A lysine juts from one of the target's helices, and the starting antibody meets it with acidic side chains from its heavy chain. The target is a NIPSNAP family protein from an Oscillospiraceae bacterium, possibly just one domain of it, and the binder is an Fv. The structures and binding changes described here are a computational model's predictions, not observations.

The target sequence: MMYEVRIYRAKEGKFDKICNRFSDGTLRIFEKLNIEVTDFWIDKNKGVLVYVCKFDDIADQAKKWGLFSGDPEWKDLKMKSEENGPLLESIESFNMERAPFFNSK

The starting Fv: VH: EVQLLESGGGLVQPGGSLRLSCAASGFTFSLYDMSWVRQAPGKGLELVSDIAGRAFGYATYYSDSVKDRFTISRDDSKNTLYLQMNSLRAEDTAVYYCTVEDGGILIYWGQGTLVTVSS VL: DIQLTQSPSSLSASVGDRVTITCRASQSVSVGGSNYLHWYQQKPGKAPKLLIYRASNLQSGVPSRFSGSGSGTDFTLTISSLQPEDFATYYCQHYYYHIITFGGGTKVEIK

Here is the predicted structure of the unmutated complex.
Amino acid sequence: MMYEVRIYRAKEGKFDKICNRFSDGTLRIFEKLNIEVTDFWIDKNKGVLVYVCKFDDIADQAKKWGLFSGDPEWKDLKMKSEENGPLLESIESFNMERAPFFNSK
Amino acid sequence: EVQLLESGGGLVQPGGSLRLSCAASGFTFSLYDMSWVRQAPGKGLELVSDIAGRAFGYATYYSDSVKDRFTISRDDSKNTLYLQMNSLRAEDTAVYYCTVEDGGILIYWGQGTLVTVSS
Amino acid sequence: DIQLTQSPSSLSASVGDRVTITCRASQSVSVGGSNYLHWYQQKPGKAPKLLIYRASNLQSGVPSRFSGSGSGTDFTLTISSLQPEDFATYYCQHYYYHIITFGGGTKVEIK
């Protein structure tokens, strides 16, 4: 059992567009491909969103991102959402495990 | 201005190895999927391999003709795409193009680098 | 996997002629109402250049004499008035789950 935290930083003026891309399609595509998102947060003022995906292991993670990155619905959604330029300044991600000192219940 | 500059091509004997490089500039390299496309002399275009950007764990795909012999990789800190080619064969002789993929479209192409596999 | 068949494989035409090139996909290339079929031009000794994306959208900087049409499995690239600089080979292309497929190409020669 492993987790991946993902940190998206929007380009100036693009934060609402990246949020809309998640709500209008990306989360549904994640569900279609069995990519579980456990937590999702935003900071509207700094144009940042953070979410956590859960995977069985490294092989499951690699398989599911392979499926997502090549998914025709995703390719269409990305291209249409970025027709006026890229939405993101950066994406960071870290593979994580649950901290043994904290019980999230 | 987007630039893609391939290097590392040349003459090599069958069974040999080469490593191609593609230096990229003018765009945020880590956010884009990249591909190698080849063209044998007088022939059409053929996908060799692709690699996803940072966001999707650098997922890779290989055409059946090169699987297990070629390895695509990228170094986002150097804005560089690589193709390690092992166990080269005469049919691998081609111009190899570095490309940027977005939305299923090969939107930018390098000038190509020639690989000749011959005794 | 999807196969792309281009026709004709080559043609000769005069400057000013209307030229039509076809690309047939072995199965539909439509996703979400968009046709994922793209056209490239390759001049001798040069890298390919994108002309038309998603069947009918003209890439920036491409002359308006180029146009694309079609849907599903049947697609057409048209040059409304052939110019001497249009001597090239033209390729169609499709993308599906990391598989990039090209048509066999159509070589256009100017008389």

Numbering runs sequentially along each chain. H: and L: mark the binder's heavy and light chains, and residues without a prefix belong to the target.

That lysine is Lys75, paired with H:Asp33 and H:Glu101, while nearby Lys78 pairs with H:Asp102. CDR-H1 and CDR-H2 rest on Leu88 and Ile91, with H:Phe56 against Trp65, Phe68, Ser69 and Trp74. The light chain covers the stretch around Gly70 and Pro72. Each round mutates the incumbent, the best design so far, and is judged against it.

Round 1 tries L:R54W, and the binder is predicted to hold the target far less firmly. The CDR-L2 arginine only grazes Met79, and the tryptophan variant yields no reliable pose. A bulky ring may suit this spot less than a flexible, charged side chain does, but there are no trustworthy new contacts to confirm that.

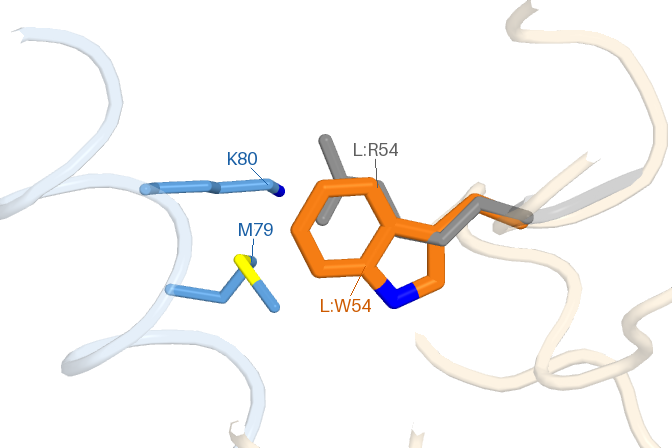
L:R54W laid onto the earlier design's pose near Met79 and Lys80, with the old side chain gray, the new one orange and target residues blue. These views use one predicted model apiece and draw its polar contacts as dashes; the description keeps to bonds found in a majority of the models.

In round 2, the H:L31R + L:Y97P variant is a weaker predicted binder than the incumbent. In CDR-H1, H:Arg31 trades leucine's packing on Leu88 and Ile91 for a hydrogen bond to the Leu88 backbone, and brings its positive charge near Lys11. In CDR-L3, proline still touches Gly70 and Pro72 but loses tyrosine's hydrogen bonds to Asp71 and the Gly70 backbone. The pose shifts, and either mutation could be responsible.

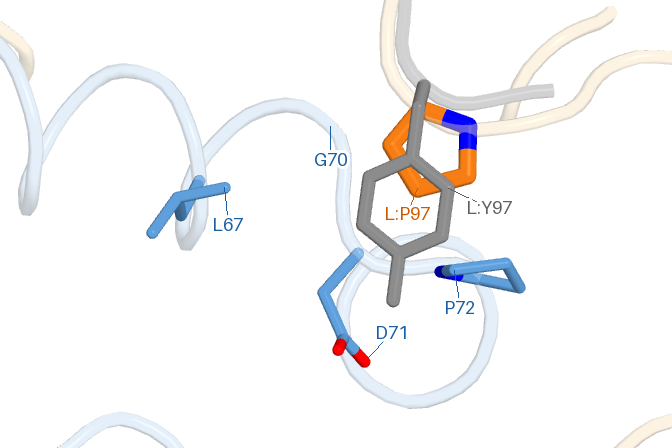
L:Y97P beside Leu67, Gly70, Asp71 and Pro72.

Following H:Y32E + H:G57L in round 3, the binder is expected to bind more tightly. H:Tyr32 only skims Lys78 and Pro86, whereas glutamate forms a salt bridge with Lys78, albeit close to the like-charged Glu82. In CDR-H2, leucine replaces a glycine that has no lasting contact and settles against Gln61 and Trp65. Both the charge pairing and the added nonpolar contact could help. The pair enters the incumbent.

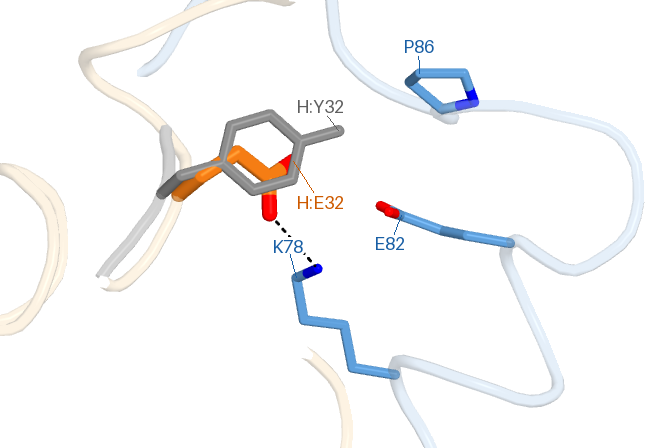
H:Y32E with Lys78, Glu82 and Pro86.

Round 4's H:A52N + H:A55W makes the modelled binder much less sticky. Locally, things look fine: H:Asn52 gains a hydrogen bond to Ser69, and H:Trp55 keeps the backbone bond to Arg6 while lying against Leu88 and Ile91. But H:Leu31 loses those same two residues, and H:Leu57 leaves Gln61. The tryptophan may be displacing a neighbour that already fills the space.

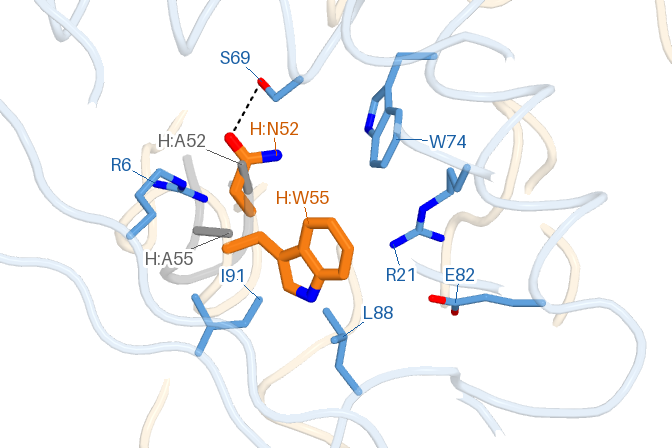
H:A52N + H:A55W among target residues including Arg6, Ser69, Leu88 and Ile91.

Given H:R54K + H:G103R in round 5, the binder is predicted to bind far worse. Lysine at H:54 brushes Ile91 much as arginine does. In CDR-H3, H:Arg103 leans on Met79, which glycine scarcely reaches, but H:Glu101 stops packing against Lys75 and L:Tyr95 loses its bond to the Gly70 backbone. A long, positive side chain may be a poor fit beside this lysine-rich helix, though its effect is not isolated.

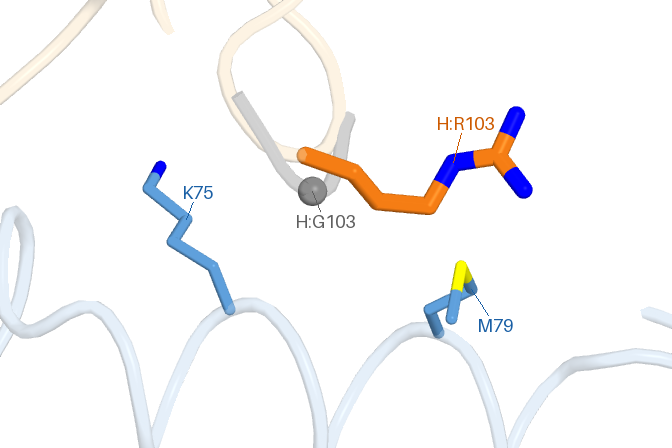
H:G103R next to Lys75 and Met79.

With H:L31R + H:A55S in round 6, the computed hold on the target is less firm. H:Arg31 hydrogen-bonds to the backbone of Leu88 and Glu89, and H:Ser55 retains the backbone bond to Arg6. Neither keeps its predecessor's packing on Ile91, and the H:Glu32 salt bridge goes too. Polar contacts seem a poor exchange for covering this hydrophobic patch.

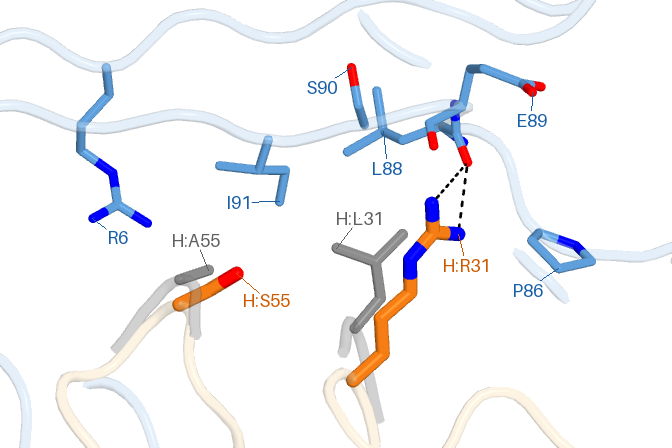
H:L31R + H:A55S near Arg6, Leu88, Glu89 and Ile91.

Round 7's L:Y53F variant is predicted to be about equivalent to the incumbent. This framework position rests on Met79 with either ring, so the hydroxyl appears to add little. The tyrosine stays.

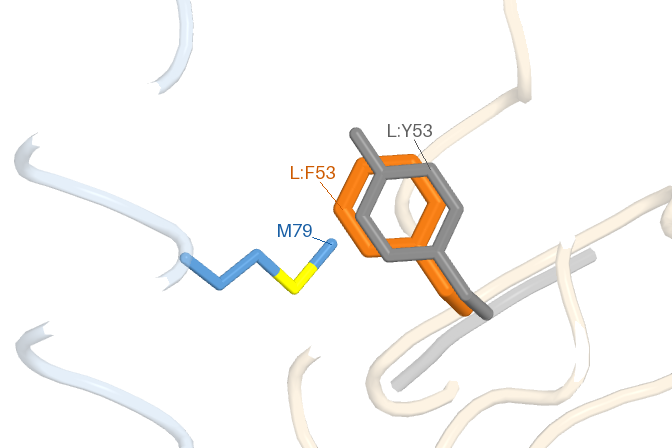
L:Y53F beside Met79.

Following L:Y36F in round 8, the binder is predicted to bind much more tightly. The CDR-L1 tyrosine sits on Pro72 and hydrogen-bonds to its backbone. Phenylalanine gives up that bond but packs against both Pro72 and Asp76. Around it, L:Ser34 gains a hydrogen bond to Asp76, L:Val31 reaches Pro72 and L:Arg54 meets Met79. Removing the hydroxyl may let the light chain seat more closely on the helix. This lone mutation earns the credit and is carried forward.

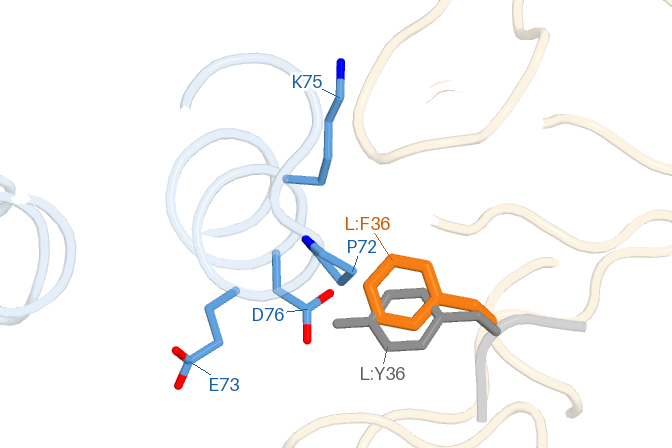
L:Y36F with Pro72, Glu73, Lys75 and Asp76.

In round 9, H:L31M + L:G32S leaves the modelled binder about as sticky as before. Methionine keeps Leu88 and exchanges Ile91 for Ser90, while L:Ser32 adds a hydrogen bond to Glu73 where glycine has no stable contact. H:Glu32 loses its bridge to Lys78 but also escapes Glu82. These shifts may cancel, and the incumbent stands.

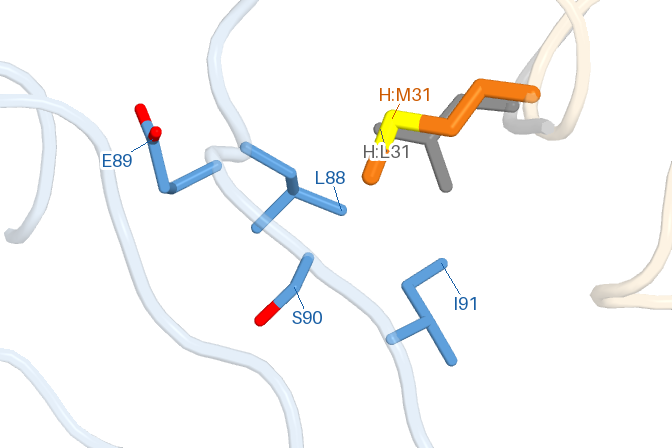
H:L31M alongside Leu88, Glu89, Ser90 and Ile91.

If the binder is given H:G103S + L:H98G, as in round 10, it is expected to bind far worse. H:Ser103 touches Met79 and hydrogen-bonds to the backbone of Lys75 and Met79. In CDR-L3, however, L:His98 normally bonds to Ser69 and the backbone of Gly66 and Gly70, and glycine keeps none of this. That loss is the likelier culprit, although the H:Glu32 bridge also disappears.

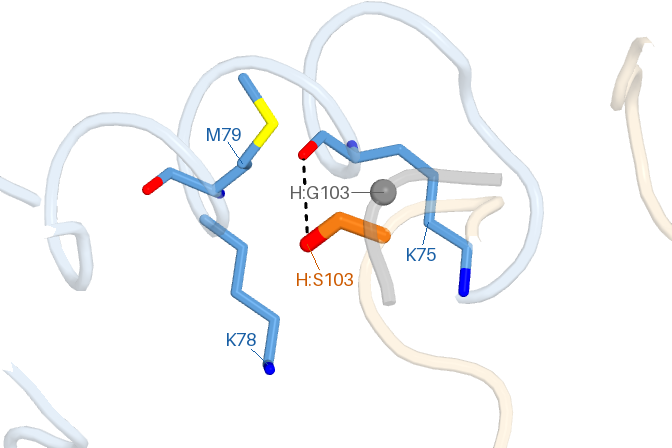
H:G103S near Lys75, Lys78 and Met79.

With H:L31I + H:D102E in round 11, the predicted grip weakens. Both swaps look conservative, yet neither new residue keeps a steady contact. Isoleucine, branched closer to the backbone, lets go of Leu88 and Ile91, and the longer glutamate fails to reproduce aspartate's salt bridge with Lys78. H:Glu32 loses Lys78 as well. Shape and reach seem to matter here as much as chemical class.

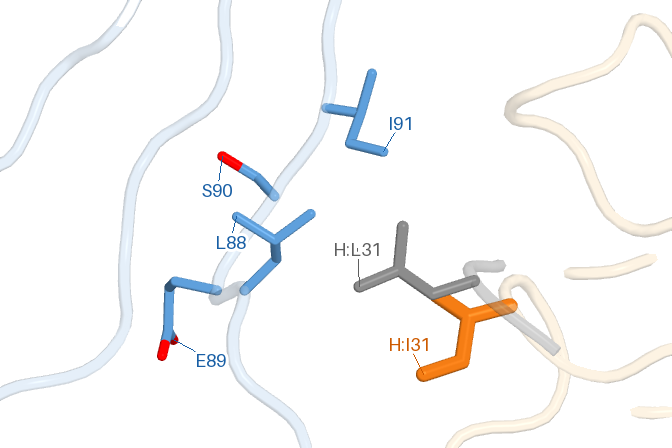
H:L31I with Leu88, Glu89, Ser90 and Ile91.

The H:L57N + H:G103S variant of round 12 is a weaker binder than the incumbent in the model. Serine again bonds to the helix backbone, and packs on Lys75 and Met79. The more polar H:Asn57 holds on to Trp65 but drops Gln61, while H:Ala55 leaves Ile91 and the H:Glu32 bridge breaks. Poorer CDR-H2 packing may outweigh whatever serine offers.

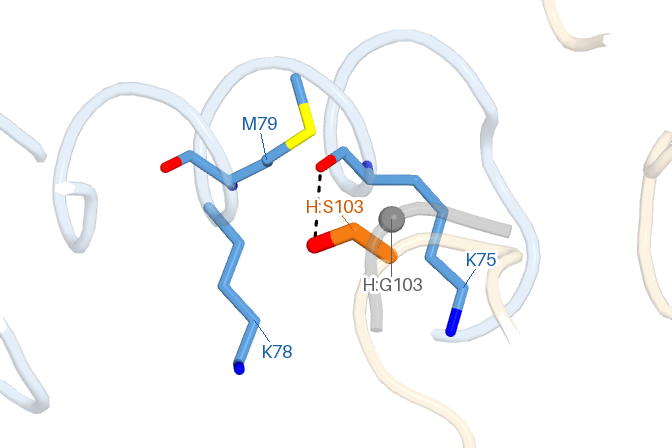
H:G103S alongside Lys75, Lys78 and Met79.

Following H:L31F + H:R54Q in round 13, the binder is predicted to bind about as tightly as the incumbent. H:Phe31 lies on Glu89 and Ser90 instead of Leu88 and Ile91. H:Gln54 turns arginine's glancing contact with Ile91 into a hydrogen bond to its backbone, and H:Glu32 again parts from both Lys78 and Glu82. The strand appears to tolerate this alternative arrangement, but neither mutation is kept.

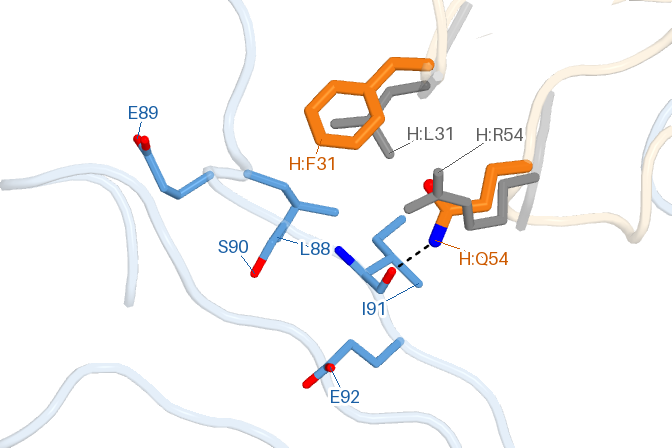
H:L31F + H:R54Q along the target from Leu88 to Glu92.

Round 14's H:E32Y + L:H98S renders the binder less sticky in the prediction. Restoring H:Tyr32 removes the bridge to Lys78 and leaves only a faint touch on Pro86. L:Ser98 just brushes Gly70, apparently too short to make histidine's hydrogen bonds, and L:Tyr97 also slips off Gly70. The result fits the suspicion from round 10, though the reversion may share the blame.

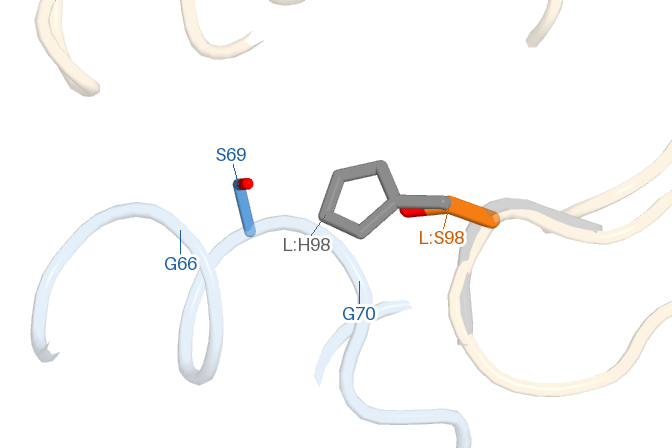
L:H98S beside Gly66, Ser69 and Gly70.

Given H:G53I + H:G103S in round 15, the binder is expected to bind better. H:Ser103 once more packs on Lys75 and Met79 and bonds to their backbone, which glycine hardly approaches. H:Ile53, replacing a glycine with no settled contact, only grazes Ile91. Yet neighbouring H:Arg54 now hydrogen-bonds to the side chain and backbone of Ser93, and H:Leu57 adds Ala62, although H:Phe56 loses Trp74 and H:Ile105 loses Met79. Isoleucine may be reshaping CDR-H2. Serine's earlier appearances come with losses elsewhere, so its own worth is unresolved. Both mutations join the incumbent.

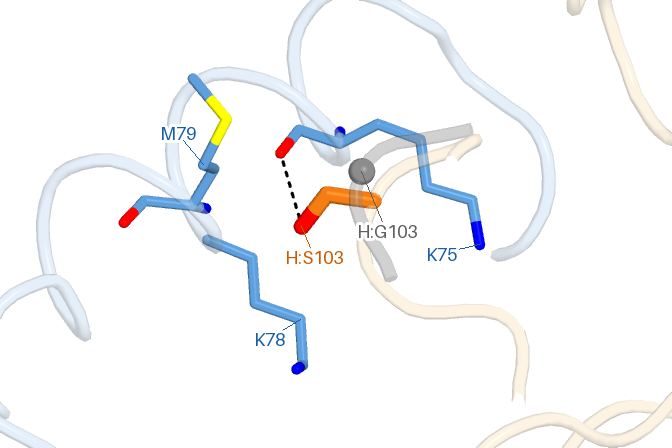
H:G103S shown with Lys75, Lys78 and Met79.

With H:L31A + H:R54S in round 16, the binder is computed to hold the target less firmly. Alanine gives up leucine's packing on Leu88, Ser90 and Ile91, and serine gives up arginine's bonds to Ser93. Both are probably too short to reach the strand, and the incumbent remains.

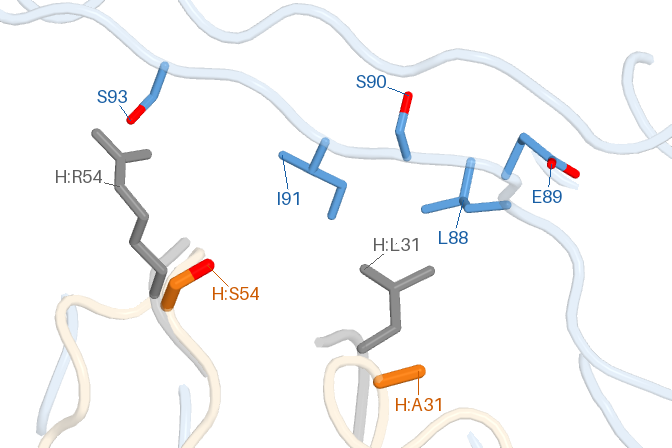
H:L31A + H:R54S near Leu88, Ile91 and Ser93.

The best design overall is the one from round 15, carrying H:Y32E + H:G53I + H:G57L + H:G103S + L:Y36F. It is predicted to bind far better than the starting Fv, with a confidently modelled interface.

Its sequence: VH: EVQLLESGGGLVQPGGSLRLSCAASGFTFSLEDMSWVRQAPGKGLELVSDIAIRAFLYATYYSDSVKDRFTISRDDSKNTLYLQMNSLRAEDTAVYYCTVEDSGILIYWGQGTLVTVSS VL: DIQLTQSPSSLSASVGDRVTITCRASQSVSVGGSNFLHWYQQKPGKAPKLLIYRASNLQSGVPSRFSGSGSGTDFTLTISSLQPEDFATYYCQHYYYHIITFGGGTKVEIK

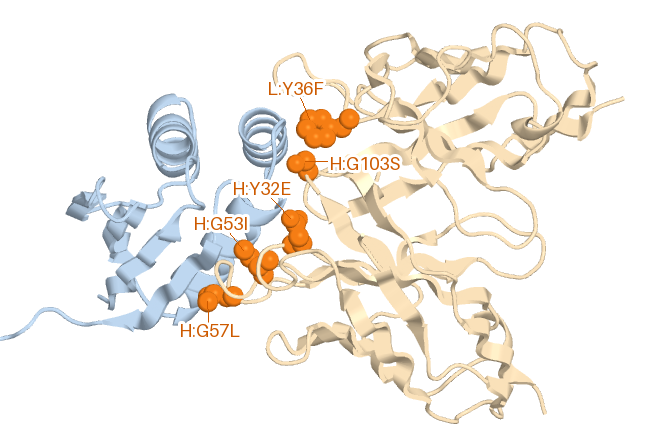
The whole final complex, with the target pale blue, the binder pale orange and the side chains that differ from the start as orange spheres.

So what does this target want? At Lys75 and Lys78, the predictions favor acidic partners: H:Asp33 and H:Glu101 for the first, H:Asp102 and H:Glu32 for the second, though the H:Glu32 bridge can lapse without a net cost. Beside them, a small serine at H:103 can reach the helix backbone. The clearest single preference is phenylalanine over tyrosine at L:36, against Pro72 and Asp76. Around Ser69, Gly70 and Asp71, the favored designs keep the hydrogen bonds of L:His98 and L:Tyr97.

Elsewhere the predictions favor well-fitted nonpolar side chains: H:Phe56 and H:Leu57 on the Trp65 helix, either tyrosine or phenylalanine at L:53 on Met79, and leucine at H:31 beside a small H:Ala55 over Leu88 and Ile91. Methionine and phenylalanine at H:31 appear tolerable. With H:Ile53 next door, the long H:Arg54 reaches Ser93.

The main things to avoid are tryptophan at L:54 and, with less certainty because they come in pairs, tryptophan at H:55, arginine at H:31 or H:103, isoleucine at H:31, glutamate at H:102, asparagine at H:57, proline at L:97, and short side chains at H:31, H:54 or L:98. In these predictions, a new contact is worth little if the design gives up good ones to get it.